Interviewer: The target is a filamentous hemagglutinin N-terminal domain-containing protein from Gammaproteobacteria.

Its sequence: MVRPDSQRGKRTSSKAGREGRFVLAASSTLMFAIASINAAMAAPTDAQFNPNEIKISQQGKTTLIDQSTQRAIINWKGFDVSADEAVRFNQPGVTSSTLNRVTAGQESVIAGRISAPGQVIIYNSNGVVFSGSAKVDVGSLITTTANISDEHFRQGKLIF

The starting minibinder: ELELRLIDAEPVDLGGRRAWRLRYRFRDDDDRPNRADTIFIRRDDDKIFPVMLITDDKRADALFAQIQ

A model of the two together, with the target as the first chain:
């Protein structure tokens, strides 16, 4: 069972002025050095998932999400990634997908790295905001304030 | 540094719901073309919900086709 940590989300940033720069990187394999695991958990928190599909661990400031199935759903209380943090989705392949549903009453702020070989979906009804320090290295990324049902997602139907 | 560049905007129909597709392009750190197409879905109460689709340039239309 995944250990709960506290977190929150933030509003989606729309047409930003020049306050921050939005940086995205696609389909690049980056290797991070292994760091000591510390209790400084500002990463995604309170995950609920099927343990036959998902295992979550922490390696330094990197949240490792090991997914054994083609599609998996993770329900998070909070999904924030600070600039020095990373979330790495280890999916079976490039056609895999992970639905991340965030239930906290605040938007998700992505200032660090998200990586996956396949698709990452982030649903937060309060929005998803990327800061200029964010690095996104995934096959595809979907962010939205419109929910999708578990049933449709598991059928491969992206109905928002 | 990277910025989104608007290509075009067009009305689309998603399962009988009116939406707008705004196609944005940007280049990643390796100077490869990417898209950040955004669908603005209007619901019955006139609220607008964004769905942002981020992938490389070649897969953007296929990713959009998955959205219903």
């Amino acid at each position: 069972m995944v250990r709960p940590d506290s977190q929150r989300g933030k509003r989606t940033s729309s047409k930003a002025g020049r306050e921050g720069r939005f940086v995205l990187a696609a389909s690049s394999t980056l290797m991070f050095a292994i760091a000591s695991i510390n209790a400084a958990m500002a990463a995604p928190t309170d995950a609920q998932f099927n343990p036959n599909e998902i295992k979550i661990s922490q390696q330094g400031k990197t949240t490792l999400i090991d997914q054994s199935t083609q599609r998996a759903i993770i329900n998070w209380k909070g999904f924030d990634v600070s600039a020095d943090e990373a979330v790495r989705f280890n999916q079976p392949g490039v056609t895999s997908s992970t639905l991340n549903r965030v239930t906290a009453g605040q938007e998700s702020v992505i200032a660090g790295r998200i990586s996956a070989p396949g698709q990452v979906i982030i649903y937060n009804s309060n929005g998803v905001v990327f800061s200029g320090s964010a690095k996104v290295d995934v096959g595809s990324l979907i962010t939205t304030t419109a929910n999708i049902s578990d049933e449709h997602f598991r059928q491969g139907k992206l109905i928002f | 540094e990277l910025e989104l560049r608007l290509i075009d905007a067009e009305p689309v129909d998603l399962g009988g719901r009116r939406a707008w597709r705004l196609r944005y392009r940007f280049r990643d750190d390796d100077d490869r073309p990417n898209r950040a197409d955004t669908i603005f879905i209007r619901r019955d109460d006139d609220k607008i919900f964004p769905v942002m689709l981020i992938t490389d340039d070649k897969r953007a239309d296929a990713l959009f086709a998955q959205i219903q």

All structures and outcomes here are computed predictions, not measurements, and real binding may differ.

What happens with the binder mutations Arg17 to Met, Phe26 to Tyr and Leu63 to Glu?

Designer: The modelled interaction gets weaker, so the starting sequence remains the working design. On the helix, Glu63 gains hydrogen bonds to target Gln119 and Ser140. But Met17 cannot make arginine's hydrogen bond to the backbone of target Phe160, and the binder shifts, loosening its fourth strand against target Thr144 and Thr145. Those losses may outweigh the gains.

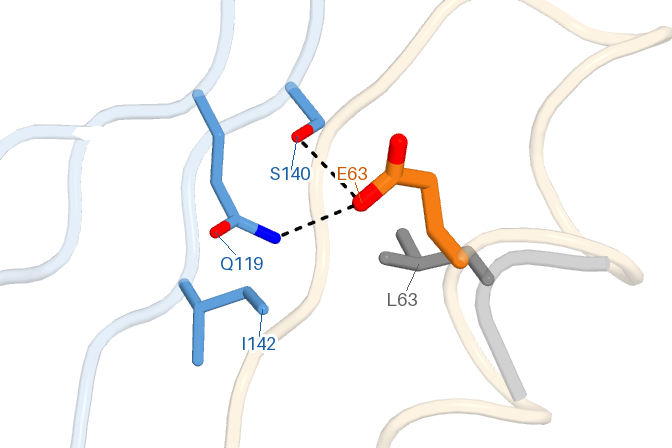
Binder Leu63 to Glu, with the old side chain gray, the new one orange, and target Gln119, Ser140 and Ile142 blue. Each close-up shows one of several predicted models, with close polar atoms joined by dashes; only those that persist from model to model count as bonds in the text.

Interviewer: What about Glu1 to Pro and Glu3 to Trp in the binder's opening loop?

Designer: Predicted binding is about the same, and neither is kept. Neither glutamate has a lasting partner. Pro1 finds none either, and Trp3 only grazes target Ser27.

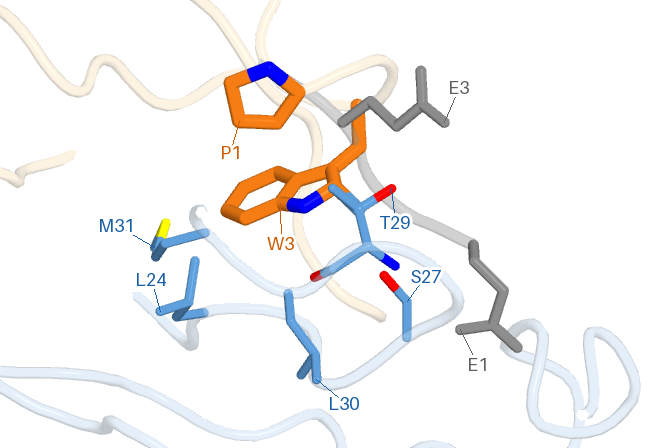
Glu1 to Pro and Glu3 to Trp, with target Leu24, Ser27 and Leu30.

Interviewer: And Arg17 to Met, Arg32 to Leu and Gln66 to Arg?

Designer: That variant is far less likely to bind, by the model, and is dropped. It has no reliable placement, so its contacts can't be read. Losing Arg17's bond to target Phe160 may contribute, as may changing Gln66, which lies beside target Gln119 and Leu158.

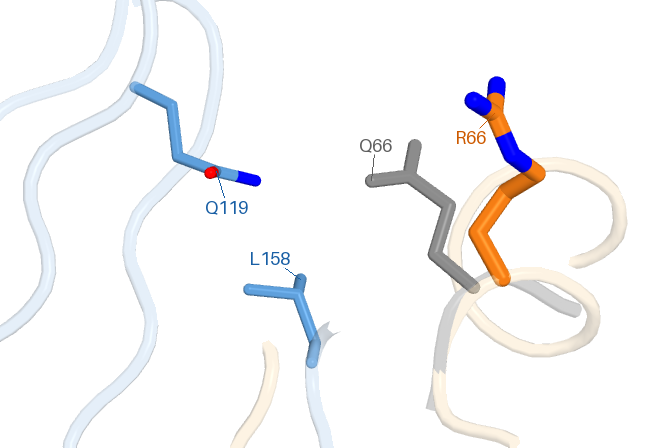
Gln66 to Arg, laid onto the earlier pose, with target Gln119 and Leu158.

Interviewer: How does Arg17 to His fare with Leu53 to Val?

Designer: The modelled interface deteriorates, so the working design stands. Val53 still rests against target Ile142, but the shorter His17 misses the backbone of target Phe160. As the binder moves, its Asp29 also loses a salt bridge to target Lys135, and its Pro50 and Val51 lose some contact.

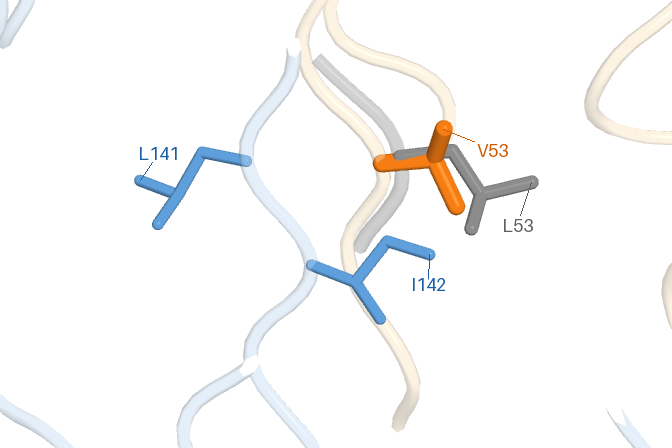
Leu53 to Val, with target Leu141 and Ile142.

Interviewer: What comes of Glu1 to Gly and Val12 to Thr?

Designer: They are predicted to strengthen binding greatly, and this becomes the working design. Gly1 sits lightly by target Gly132, Ala134 and Lys135, while Thr12, like the valine, stays off the interface. In the shifted pose, binder Leu2, Asp29 and Phe49 settle against target Ala134, Lys135 and Phe160, respectively. Removing glutamate may let the chain end approach, though neither mutation is tested alone.

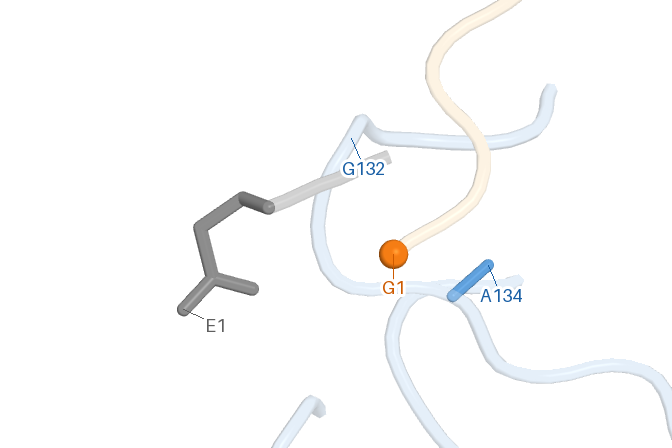
Glu1 to Gly, with target Gly132 and Ala134.

Interviewer: How about Phe26 to Tyr, Pro50 to Arg and Met52 to Asp?

Designer: The modelled interface improves, and all three carry forward. On the fourth strand, Asp52 gives up methionine's contact with target Phe130 but keeps the backbone pairing with target Thr143 and adds a hydrogen bond to it. A carboxylate suits that threonine's hydroxyl. Arg50 still pairs with target Thr145 and, unlike proline, has a backbone NH, which may suit a strand better. Position 26 stays out of contact.

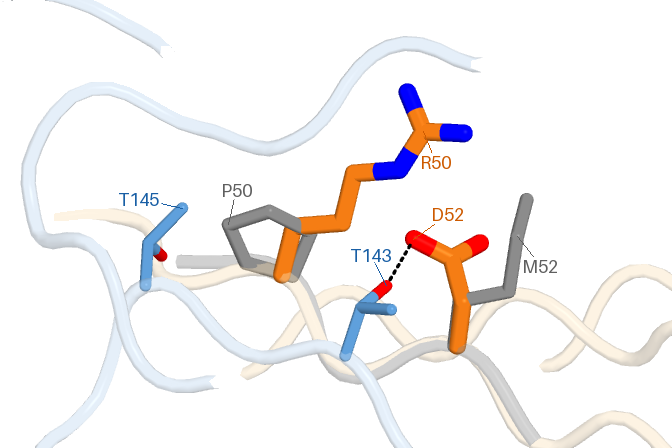
Pro50 to Arg and Met52 to Asp, with target Thr143 and Thr145.

Interviewer: What do Arg5 to Lys, Leu6 to Asp and Arg50 to Tyr do?

Designer: The modelled interaction gets much weaker, and they are discarded. Tyr50 adds contacts with target Val128 and Thr144, while binder Asp52 loses its side-chain bond to target Thr143. That hardly explains so large a drop. Asp6 is off the interface, but a charge replacing leucine might unsettle the binder's first strand.

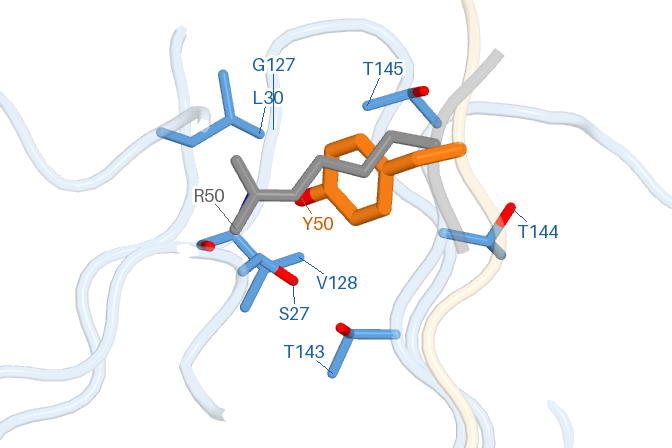
Arg50 to Tyr, with target Val128, Thr143, Thr144 and Thr145.

Interviewer: And Asp31 to Glu, Phe49 to Arg and Arg50 to Ser?

Designer: This variant is far inferior by the score and is set aside. Arg49 still lies against target Ala146, and Ser50 preserves the pairing with target Thr145. Glu31 has no partner. Binder Asp29 loses its salt bridge to target Lys135, which may matter, but no single mutation can be blamed.

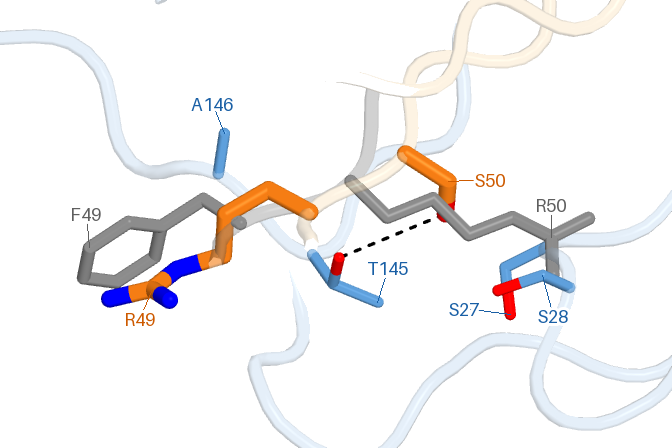
Phe49 to Arg and Arg50 to Ser, with target Thr145 and Ala146.

Interviewer: What about Leu2 to Pro, Leu4 to Ile and Arg27 to His?

Designer: The modelled interaction is essentially unchanged, so the working design stays. Pro2 gives up leucine's contact with target Phe130, while binder Arg59 gains a hydrogen bond to the backbone of target Gly139, perhaps compensating. Positions 4 and 27 remain unengaged.

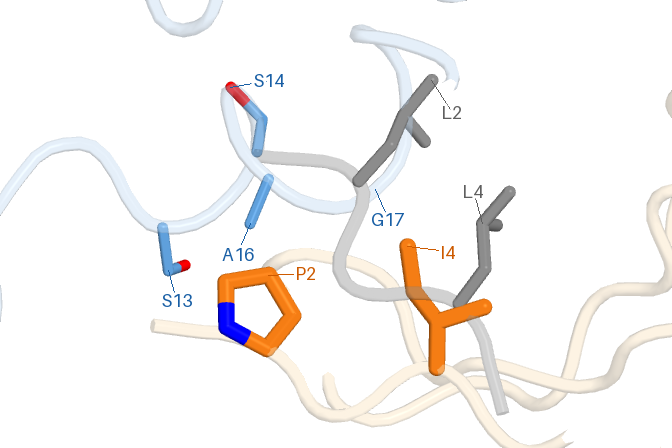
Leu2 to Pro and Leu4 to Ile, with target Ser13, Ser14, Ala16 and Gly17.

Interviewer: How do Arg43 to Trp, Arg59 to Leu and Gln68 to Met fare?

Designer: They are predicted to weaken binding sharply, and none is kept. Trp43 leans on target Phe160, but binder Arg17 loses its bond to that residue, possibly displaced by the bulky ring. Leu59 loses arginine's faint contact with target Gly139. Met68 preserves glutamine's backbone bonds and its contact with target Ile159.

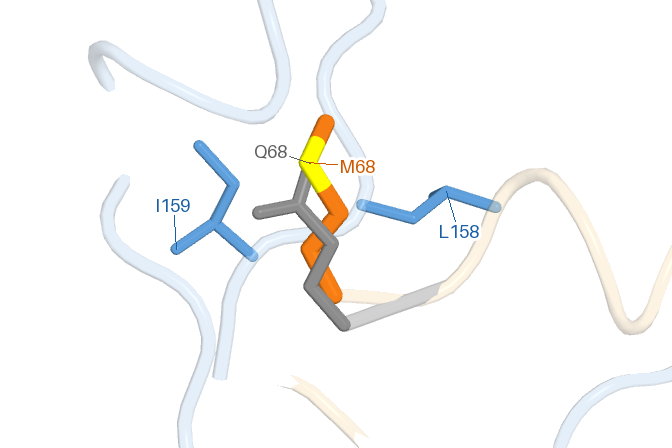
Gln68 to Met, with target Leu158 and Ile159.

Interviewer: What follows from Gly1 to Tyr, Arg5 to Leu and Thr55 to Asn?

Designer: The modelled interface deteriorates badly, so these are dropped. Tyr1 loses the backbone pairing that glycine has with target Gly132 in the working design. Asn55 still touches target Ser140 but lacks threonine's hydrogen bond to the backbone of target Gly139, perhaps because its amide reaches differently from a hydroxyl. Position 5 has no partner either way.

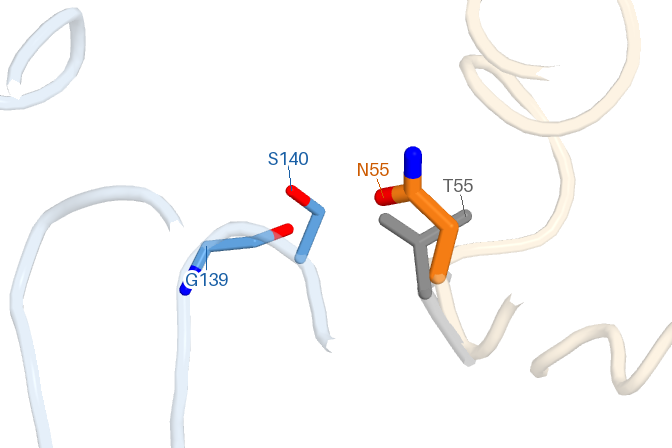
Thr55 to Asn, with target Gly139 and Ser140.

Interviewer: And Arg5 to His with Gln68 to Val?

Designer: By the model, this variant is less likely to bind, and it isn't kept. Val68 retains the backbone bonds to target Leu158 and Phe160 but seems too short to lie along target Ile159. Binder Val51 also slips off target Phe160, while His5 stays clear.

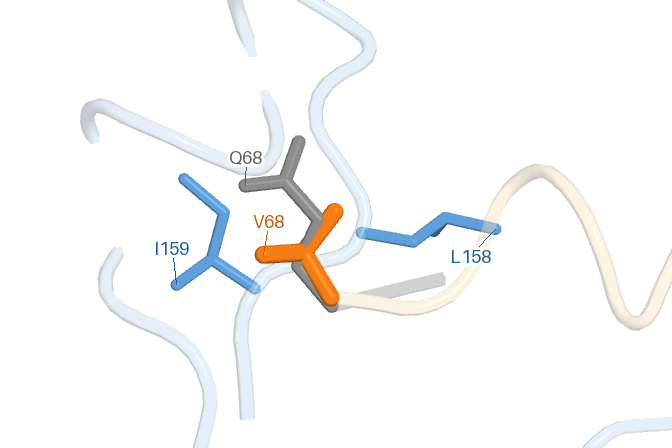
Gln68 to Val, with target Leu158 and Ile159.

Interviewer: What about Asp29 to Glu, Phe49 to Asp and Val51 to Ile?

Designer: The modelled interaction gets stronger, making this the working design. The longer Glu29 switches its salt bridge from target Lys135 to target Arg113 while still resting against the lysine. Asp49 stays against target Ala146 and adds a hydrogen bond to target Thr145, which a phenyl ring cannot supply. Ile51 keeps valine's contacts with target Thr144 and Phe160 and may fill that space better. Any of the three could contribute.

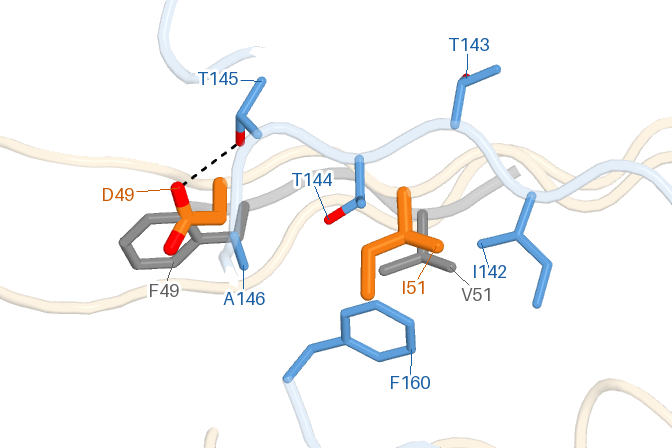
Phe49 to Asp and Val51 to Ile, with target Thr144, Thr145, Ala146 and Phe160.

Interviewer: How does Gly1 to Leu do with Glu3 to Asp?

Designer: It is about level by the score and isn't adopted. Leu1 trades glycine's backbone pairing with target Gly132 for pairing with target Ala134, and nestles against the target's hydrophobic Phe130 and Val136. Position 3 remains free. The chain end seems to have comparable ways to sit.

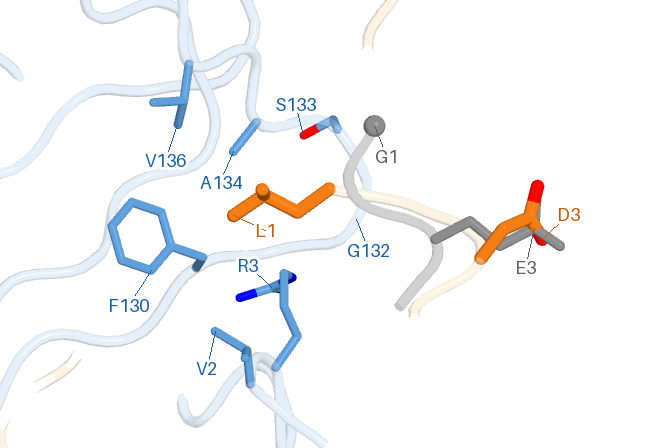
Gly1 to Leu and Glu3 to Asp, with target Phe130, Gly132, Ala134 and Val136.

Interviewer: And Gly15 to Asn with Leu53 to Ile?

Designer: Predicted binding hardly moves, and the working design stands. Ile53 only skims target Ile142, and binder Ile51 leaves target Thr144, but binder Leu63 moves against that isoleucine of the target, possibly offsetting the losses. Position 15 is off the interface.

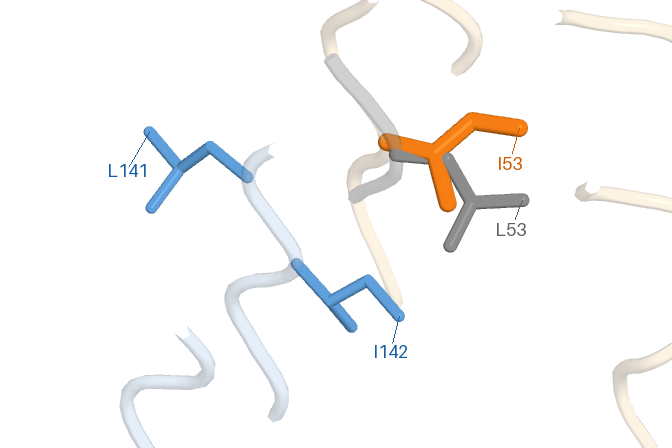
Leu53 to Ile, with target Leu141 and Ile142.

Interviewer: What happens with Ile51 to Ser and Leu53 to Val?

Designer: The pair is predicted to weaken binding and is dropped. Ser51 hydrogen-bonds to target Thr144 but no longer reaches target Phe160, and binder Asp52 loses its side-chain bond to target Thr143. Val53 still meets target Ile142. A small polar group is probably a poor substitute for hydrocarbon beside that aromatic ring.

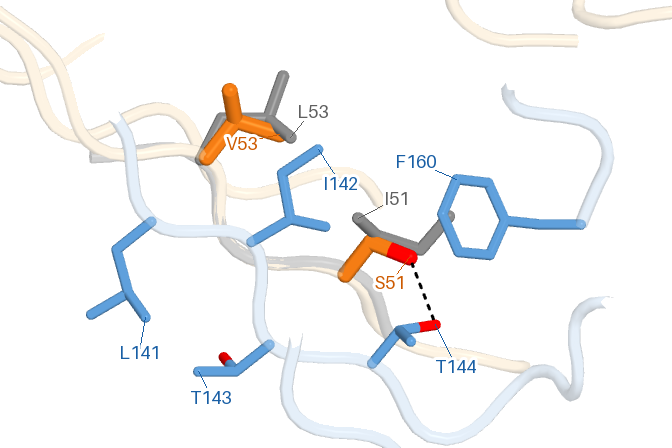
Ile51 to Ser and Leu53 to Val, with target Ile142, Thr144 and Phe160.

Interviewer: How about Leu2 to Pro, Gly15 to Asn and Asp30 to Lys?

Designer: The variant is about as likely to bind, by the model, so nothing carries forward. Binder Lys30 and Arg32 form new salt bridges with target Asp137, Pro2 loses leucine's contact with target Phe130, and Asn15 stays clear. Salt bridges often add little where water competes, which may apply here.

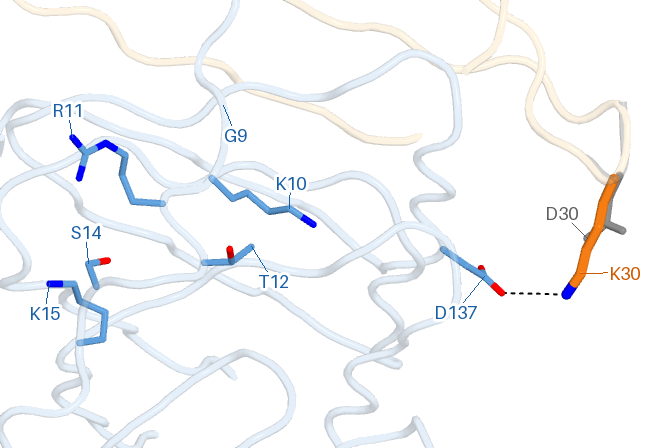
Asp30 to Lys, with target Asp137, Lys10 and Arg11.

Interviewer: What do Leu2 to Pro and Leu14 to Ile do?

Designer: The modelled interaction stays much the same, and neither is kept. Pro2 again leaves target Phe130, only brushing target Gly132, and position 14 has no partner before or after. Leu2's contact appears dispensable.

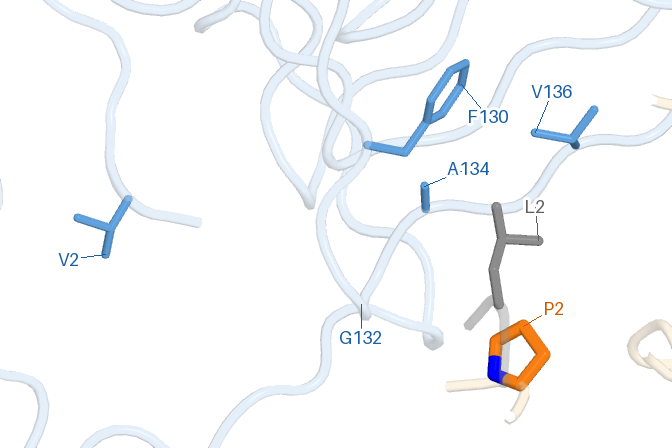
Leu2 to Pro, with target Phe130, Gly132 and Ala134.

Interviewer: Which design comes out best overall?

Designer: The one carrying Glu1 to Gly, Val12 to Thr, Phe26 to Tyr, Asp29 to Glu, Phe49 to Asp, Pro50 to Arg, Val51 to Ile and Met52 to Asp. By the model, it is far more likely to bind than the start, and its interface is confidently predicted.

Its sequence: GLELRLIDAEPTDLGGRRAWRLRYRYRDEDDRPNRADTIFIRRDDDKIDRIDLITDDKRADALFAQIQ

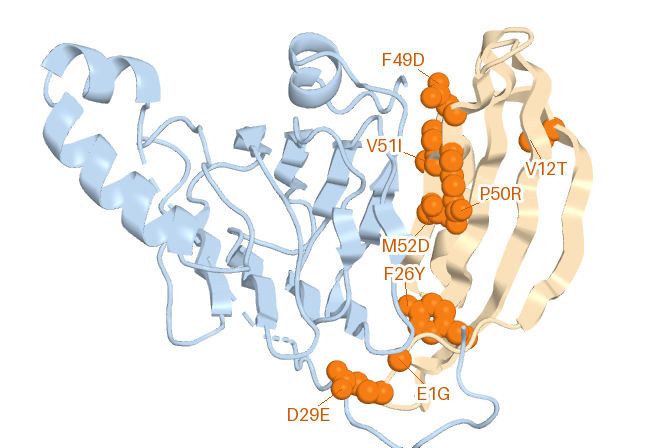
The final complex, with the target pale blue, the binder pale orange and side chains that differ from the start as orange spheres.

Interviewer: So what does this target want from a binder?

Designer: The predictions favor a binder strand, positions 49 to 55, whose backbone pairs with target Leu141, Thr143 and Thr145. Along it, they favor hydrogen-bond acceptors at 49 and 52 for the target's threonines, hydrophobic side chains at 51, 53 and 54 for target Phe160, Ile142 and Leu141, and threonine at 55 for target Gly139. Arginine is preferred at 50, although its contacts run through the backbone.

Around that strand, they favor binder Arg17 bonded to target Phe160, hydrophobic Ile67 against target Leu158 and Phe160, and Gln68 pairing with those residues while lying along target Ile159. An acidic residue at binder position 29 suits target Arg113 and Lys135, and glycine or leucine serves at position 1.

Since the mutations come in groups, the cautions are inferences. The predictions argue against losing the binder's hydrogen bonds from Arg17, Asp52 or Thr55, putting a small polar residue at 51, or shortening the side chain at 68. New contacts elsewhere don't appear to make up for those losses.